# Mutating a nanobody against LYR motif-containing protein 2

The target was LYR motif-containing protein 2, from tetrapods: MAASRLPPTALTLKQFLRRQQVLQLYRKILQAIRRVPNEADRHYLRDWAREEFKRNKNATHEDAIMMMITQGNLQLQELERTLNLAQT

The starting nanobody was: EVQLVESGGGLVQPGGSLRLSCAASGFILGIHAMSWVRQAPGKGLEWVATISILNSRIDYVDSVQGRFTISRDNAKKSLYLQMNSLRAEDTAVYYCARHSPASGRDADALDKRGQGTLVTVSS

Modelled complex:
């Protein structure tokens, strides 16, 4: 007689906040890609970023999501550093 | 114009070390995935190592894992391959290669390759 009381698809608050972090990071990376002067290179980087986000979107484990956020932040830092070097 | 120029090859004894360099010009090195490939006498091209966009991932073919190190210095516009514990089977012409920036459906296609540098491992 007992039925499940838990909704089957609810995200925890923690999972929701982590997904918002991933989305914010992806938007920051796309913003930085706009600084790349060559359009073919921008297209290549946008395609790369889209595939990285797509893989991250499917991740469900907290540890995997945190590693992706850490890696993405390092990638953003390196992109910005590389673009700053190209400007000089 | 995009140019890749390999250097650092030579004759070395088994167990020795060499550092290959690849000078890149005409593009922003750090935003491209880059590879080293090699061609042994009488054989086809073999992939050796890749450093991904923004240094995010580094991969090696099993036969060189633990012996070779790929790296790059964006300020010097150079890609490197440090080769340690060299063996006779490592004898090949080594090429620095850029992955295509224009995507289409083949993002792994290599679109530019240098002229190569010969590494000979022999007693």

The site was largely helical. The nanobody's CDR1 lay against target Asp41, Leu45 and Ala86, CDR2 reached from target Tyr44 and Trp48 across to Gln75, Glu78 and Leu79, and CDR3 touched Tyr44. All structures here were modeled, and every binding outcome is a prediction drawn from them.

Numbering runs sequentially along each chain, not by an antibody scheme. Mutated residues are always the nanobody's, and their contact partners the target's. The starting design was the first running best.

Mutant 1 changed isoleucine 31 to methionine, leucine 54 to histidine and serine 56 to leucine. Ile31 had rested on Asp41 and Leu45, and Leu54 on Trp48, Gln75, Glu78 and Leu79, while Ser56 had hydrogen-bonded to Gln71 and Gln75. Computed binding went down. No reliable pose emerged, and no single mutation could be blamed.

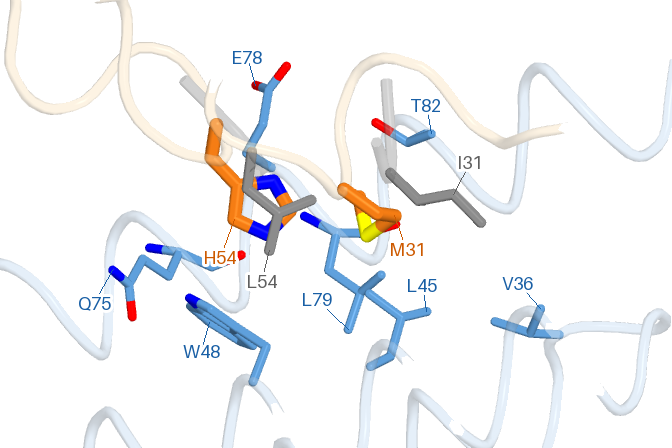
Met31 and His54 near target Leu45, Trp48 and Leu79, with old side chains gray, new ones orange and target residues blue. Throughout, dashed lines are the polar contacts of just the one model drawn; the text follows the consensus of the predictions, so the two can differ.

Mutant 2 changed only isoleucine 31 to leucine, at the contact with Asp41 and Leu45. It scored below the running best and could not be placed reliably. Since these side chains are isomers, shape probably mattered beyond hydrophobicity.

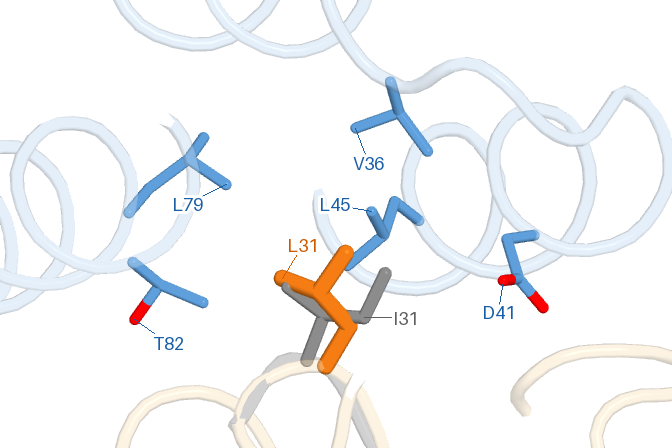
Leu31 near target Val36, Asp41 and Leu45.

Mutant 3 took histidine 32 to lysine and alanine 102 to proline. His32 had hydrogen-bonded to Asp41; Ala102 had no regular partner. Computed binding held level, although Lys32 formed a salt bridge with Asp41 and Pro102 met Tyr44. Neither mutation was kept.

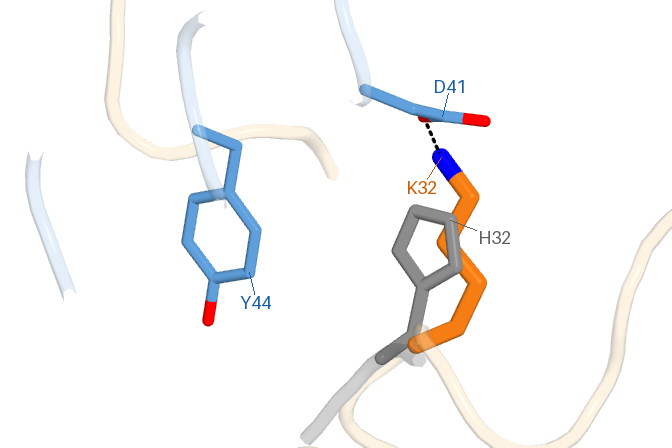
Lys32 with target Asp41 and Tyr44.

Mutant 4 combined leucine 29 to isoleucine, isoleucine 53 to valine and proline 101 to tyrosine. Leu29 had made no lasting contact, Ile53 had touched Tyr44, Leu45 and Trp48, and Pro101 had touched Tyr44. The mutant roughly tied the running best and was set aside. Val53 lost Leu45 and Tyr101 only grazed Tyr44, suggesting those contacts were dispensable.

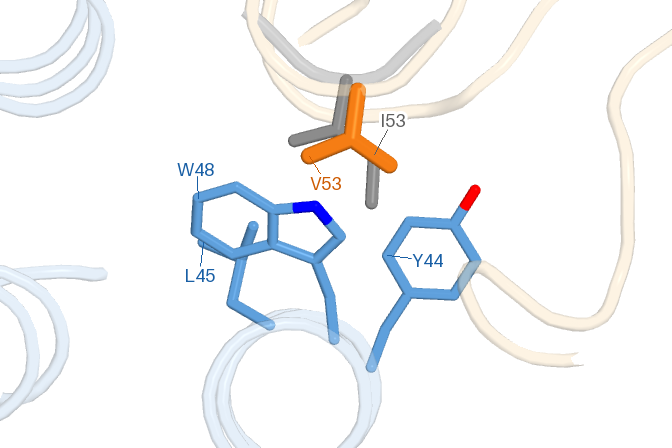
Val53 with target Tyr44, Leu45 and Trp48.

Mutant 5 changed isoleucine 31 to valine, isoleucine 53 to histidine and leucine 54 to glutamine. The old residues had together covered a patch including Tyr44, Leu45, Trp48 and Leu79. Computed binding fell, leaving the pose uncertain. Polar side chains may have suited this greasy surface poorly.

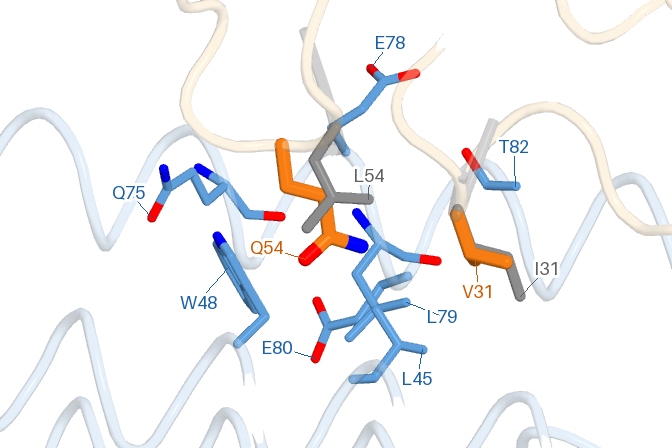
Val31 and Gln54, overlaid on the earlier pose, near target Leu45, Trp48 and Leu79.

Mutant 6 paired isoleucine 31 to methionine with serine 100 to lysine. Ile31 had sat against Asp41 and Leu45, and Ser100 had brushed Tyr44. The pair scored below the running best, without a dependable pose. Every replacement of Ile31 so far had accompanied a decline, hinting at a specific fit.

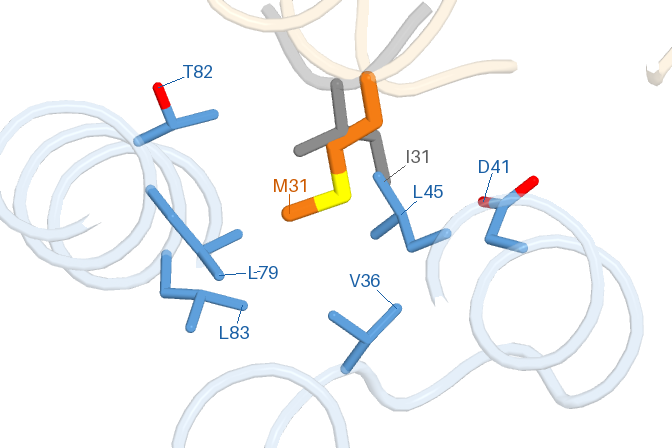
Met31 near target Asp41, Leu45 and Leu79.

Mutant 7 changed histidine 32 to lysine, isoleucine 53 to proline and histidine 99 to glutamine. His32 had bonded to Asp41, Ile53 had covered Tyr44, Leu45 and Trp48, and His99 had lacked a steady partner. Computed binding went up, making this the running best. Lys32 formed a salt bridge with Asp41 and leaned on Tyr44, while Pro53 kept only Trp48. Nanobody Gln99 and Ala33 gained backbone hydrogen bonds with Tyr44, Ser56 met Trp48, and Arg57 approached the like-charged target Arg55. The loops had apparently resettled around the two aromatic rings.

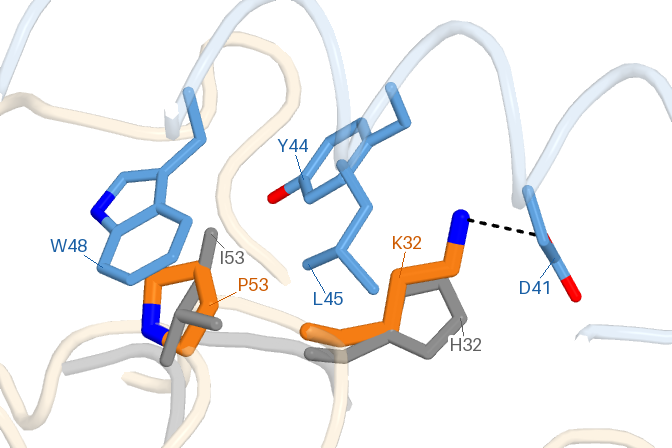
Pro53 and Lys32 with target Asp41, Tyr44, Leu45 and Trp48.

Mutant 8 took glycine 30 to alanine and leucine 54 to arginine. Gly30 had skimmed Thr82, and Leu54 had nestled among Trp48, Gln75, Glu78 and Leu79. Computed binding dropped sharply, with no trustworthy pose. Burying a charge at 54 was a plausible cause, though not tested alone.

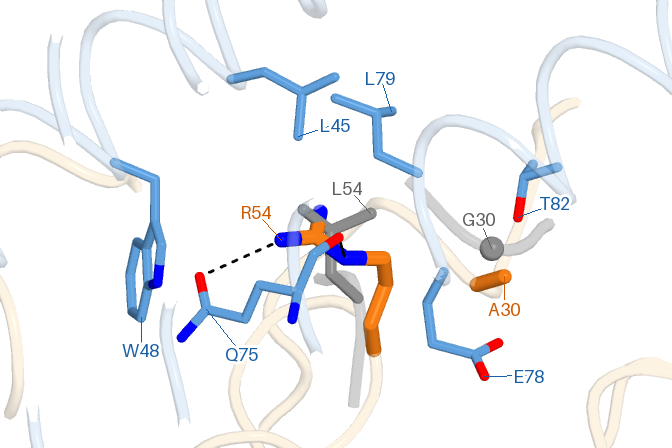
Arg54 and Ala30 near target Trp48, Leu79 and Thr82.

Mutant 9 changed glycine 30 to histidine and alanine 102 to tyrosine. Gly30 had skimmed Thr82, while Ala102 by now lay on Tyr44 and Trp48. It scored below the running best. His30 hydrogen-bonded to Glu78, but nanobody Asn74 lost its own bond there. Tyr102 touched Asp47 and Glu51 instead of the aromatic pair, probably a poor exchange.

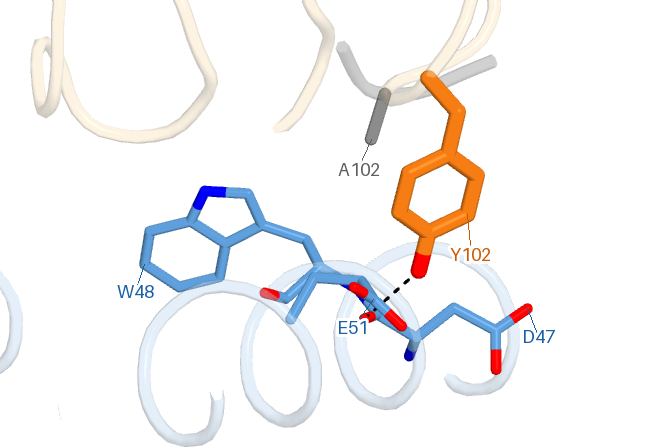
Tyr102 with target Asp47, Trp48 and Glu51, the old nanobody overlaid on the new pose.

Mutant 10 changed proline 53 to valine, at the contact with Trp48. Computed binding was essentially unchanged, and proline stayed. Val53 added Tyr44 while nanobody Ser56 lost its packing against Trp48, perhaps an even trade.

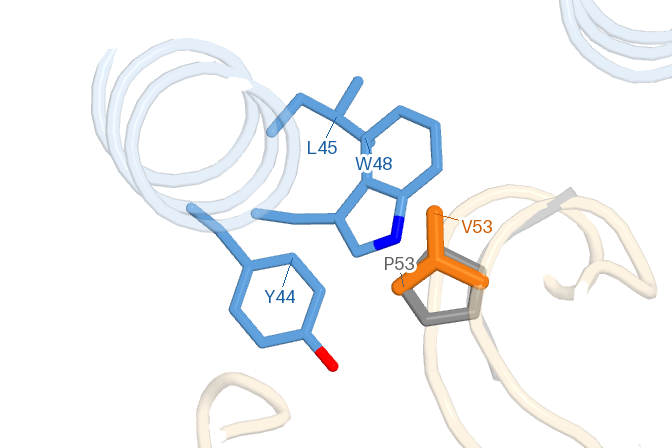
Val53 replacing proline beside target Tyr44, Leu45 and Trp48.

Mutant 11 returned proline 53, which touched only Trp48, to isoleucine. Computed binding went down. Ile53 regained Tyr44 and Leu45, but nanobody Ser56 and Ala102 both stopped packing against Trp48. This reversion isolated a contribution from proline, and suggested that the larger side chain held its neighbors off the tryptophan.

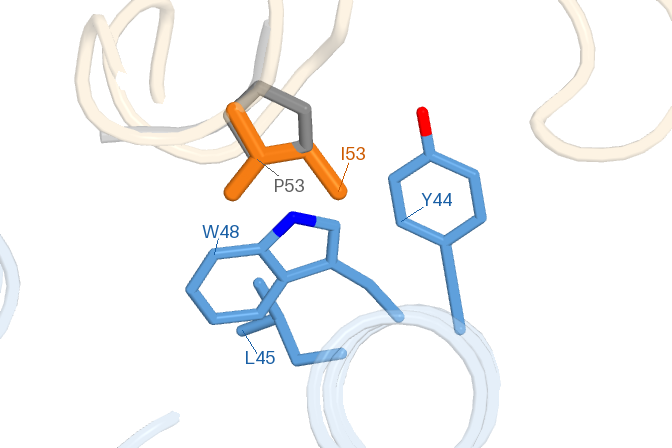
Ile53 with target Tyr44, Leu45 and Trp48.

Mutant 12 combined proline 53 to alanine with alanine 102 to valine. Both old residues had touched Trp48, and Ala102 also Tyr44. The combination scored below the running best. Both replacements still reached Trp48, but Val102 missed Tyr44 and nanobody Gln99 lost its bond there. A looser hold on that tyrosine may explain the decline.

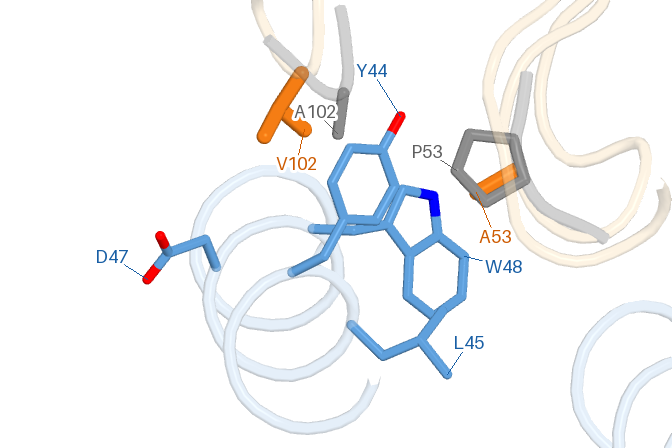
Ala53 and Val102 near target Tyr44 and Trp48.

Mutant 13 changed lysine 32 to valine, alanine 33 to phenylalanine and proline 101 to tryptophan. Lys32 had paired with Asp41, and all three had touched Tyr44, Pro101 only faintly. Computed binding declined. Both new rings met Tyr44, Trp101 also reached Asp47, and nanobody Ile31 gained Val36. That apparently could not repay losing the salt bridge, the backbone bond at 33 and Ala102's contact with Trp48.

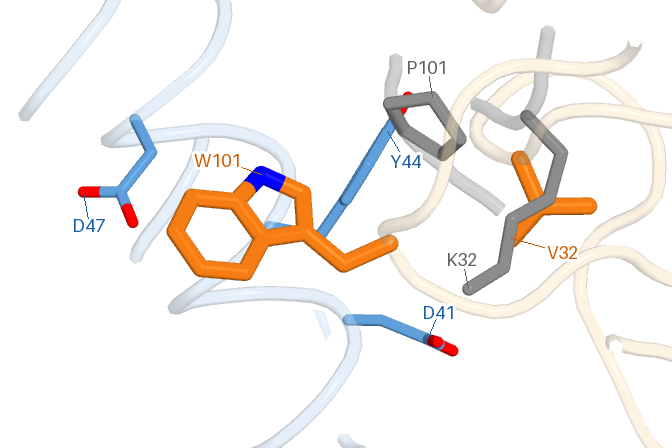
Trp101 and Val32 with target Asp41, Tyr44 and Asp47.

Mutant 14 changed just alanine 102, lying on Tyr44 and Trp48, to proline. It scored above the running best and replaced it. Pro102 kept both contacts and added Asp47, and its ring may have stiffened CDR3. Mutant 3 had carried this mutation without a gain, so the benefit probably depended on the surrounding residues.

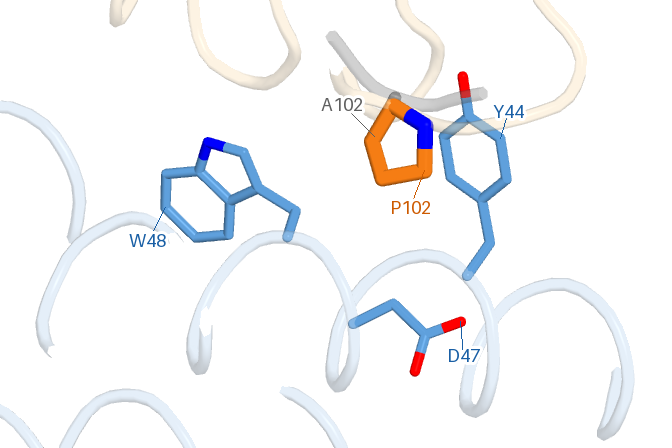
Pro102 with target Tyr44, Asp47 and Trp48.

Mutant 15 took isoleucine 31 to aspartate and serine 56 to arginine. Ile31 had rested on Asp41 and Leu45; Ser56 had hydrogen-bonded to Trp48 and touched Gln75. Computed binding fell steeply, and the pose was unresolved. A carboxylate beside target Asp41 could have been repelled, and arginine may have crowded Trp48.

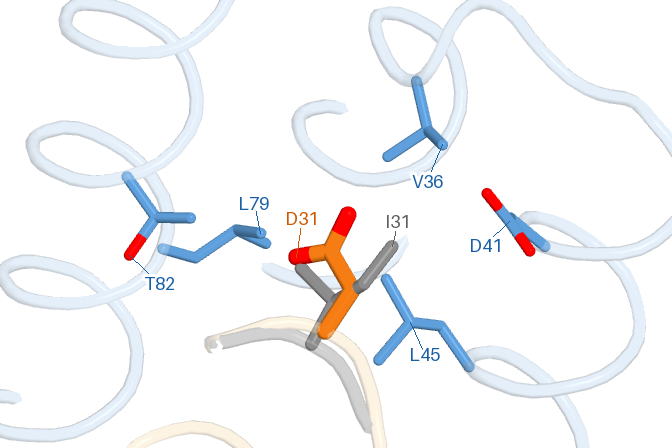
Asp31, overlaid on the earlier pose, near target Val36, Asp41 and Leu45.

Mutant 16 changed proline 101 to lysine and alanine 109 to aspartate. Pro101 had grazed Tyr44, and Ala109 had no stable contact. Computed binding rose, and both mutations joined the running best. Lys101 made a backbone hydrogen bond with Tyr44, Asp109 found no partner, and nanobody Leu54 lost Gln75. Replacing proline frees a backbone amide, which may have helped, though an indirect effect of Asp109 remained possible.

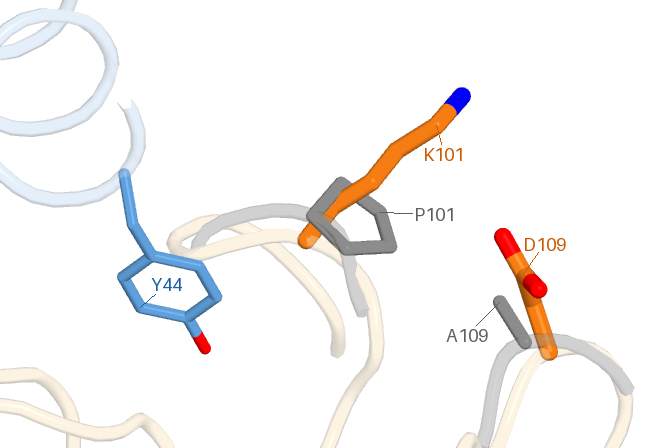
Lys101 and Asp109 with target Tyr44.

Mutant 17 paired proline 53 to phenylalanine with glutamine 99 to aspartate. Pro53 had lain against Trp48, and Gln99 had bonded to Tyr44. It scored far below the running best, with no credible pose. Excess bulk at 53 would fit the isoleucine result, but the new charge could also have hurt.

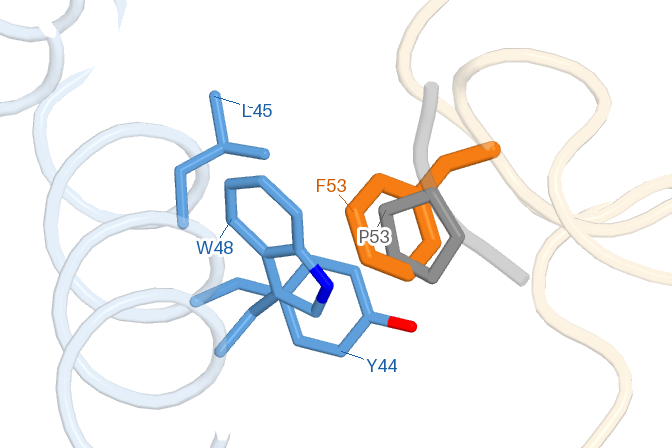
Phe53 near target Tyr44, Leu45 and Trp48.

Mutant 18 changed proline 53 to tyrosine and arginine 57 to phenylalanine. Pro53 had touched Trp48, and Arg57 had sat near target Arg55. Computed binding went down heavily, and the nanobody could not be placed with confidence. Any relief of charge repulsion was presumably outweighed by crowding at 53 or by the new ring at 57.

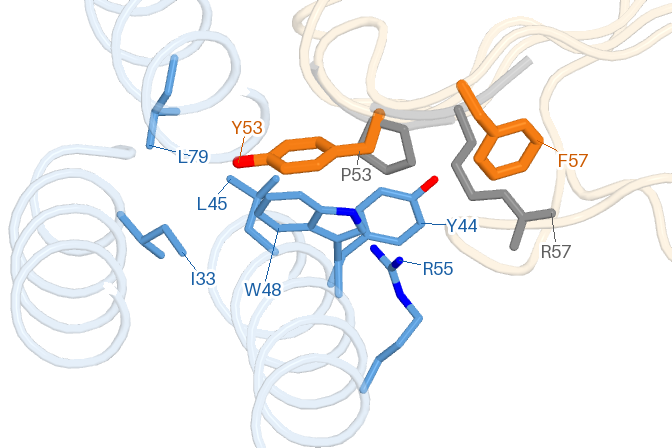
Tyr53 and Phe57 near target Tyr44, Trp48 and Arg55.

The best design overall was mutant 16: EVQLVESGGGLVQPGGSLRLSCAASGFILGIKAMSWVRQAPGKGLEWVATISPLNSRIDYVDSVQGRFTISRDNAKKSLYLQMNSLRAEDTAVYYCARQSKPSGRDADDLDKRGQGTLVTVSS

It carried Lys32, Pro53, Gln99, Lys101, Pro102 and Asp109. Its computed binding was far above the starting design's, and its interface was predicted with moderate confidence.

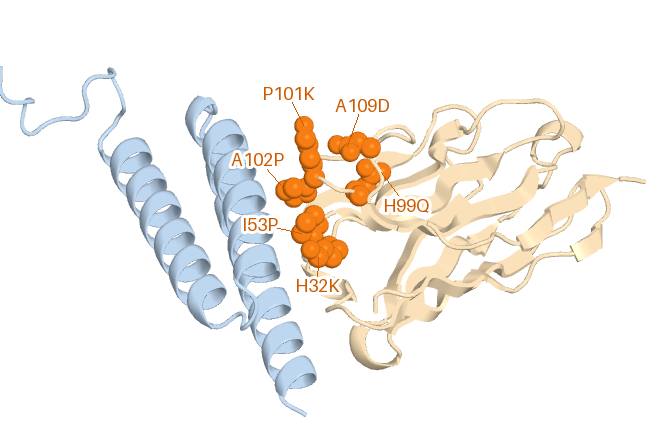
The final complex, with the target pale blue, the nanobody pale orange and mutated side chains as orange spheres.

The predictions favor a binder that fits closely around target Tyr44 and Trp48. That meant a compact residue at nanobody position 53, proline or valine, a proline at 102, and backbone hydrogen bonds linking positions 33, 99 and 101 to Tyr44. Lysine at 32 complemented target Asp41, though its contribution was never isolated. The favored design also kept the aliphatic Ile31 against target Leu45, Leu54 against Trp48 and Leu79, a small polar Ser56 beside Trp48, and framework Asn74 bonded to Glu78.

The predictions disfavor replacing Ile31, even with leucine. On the weaker evidence of combined mutations, they also disfavor aromatics at 53, polar or charged residues at 54, and bulk at 56 or 102. Extra contacts from one side chain did not raise computed binding when its neighbors lost theirs.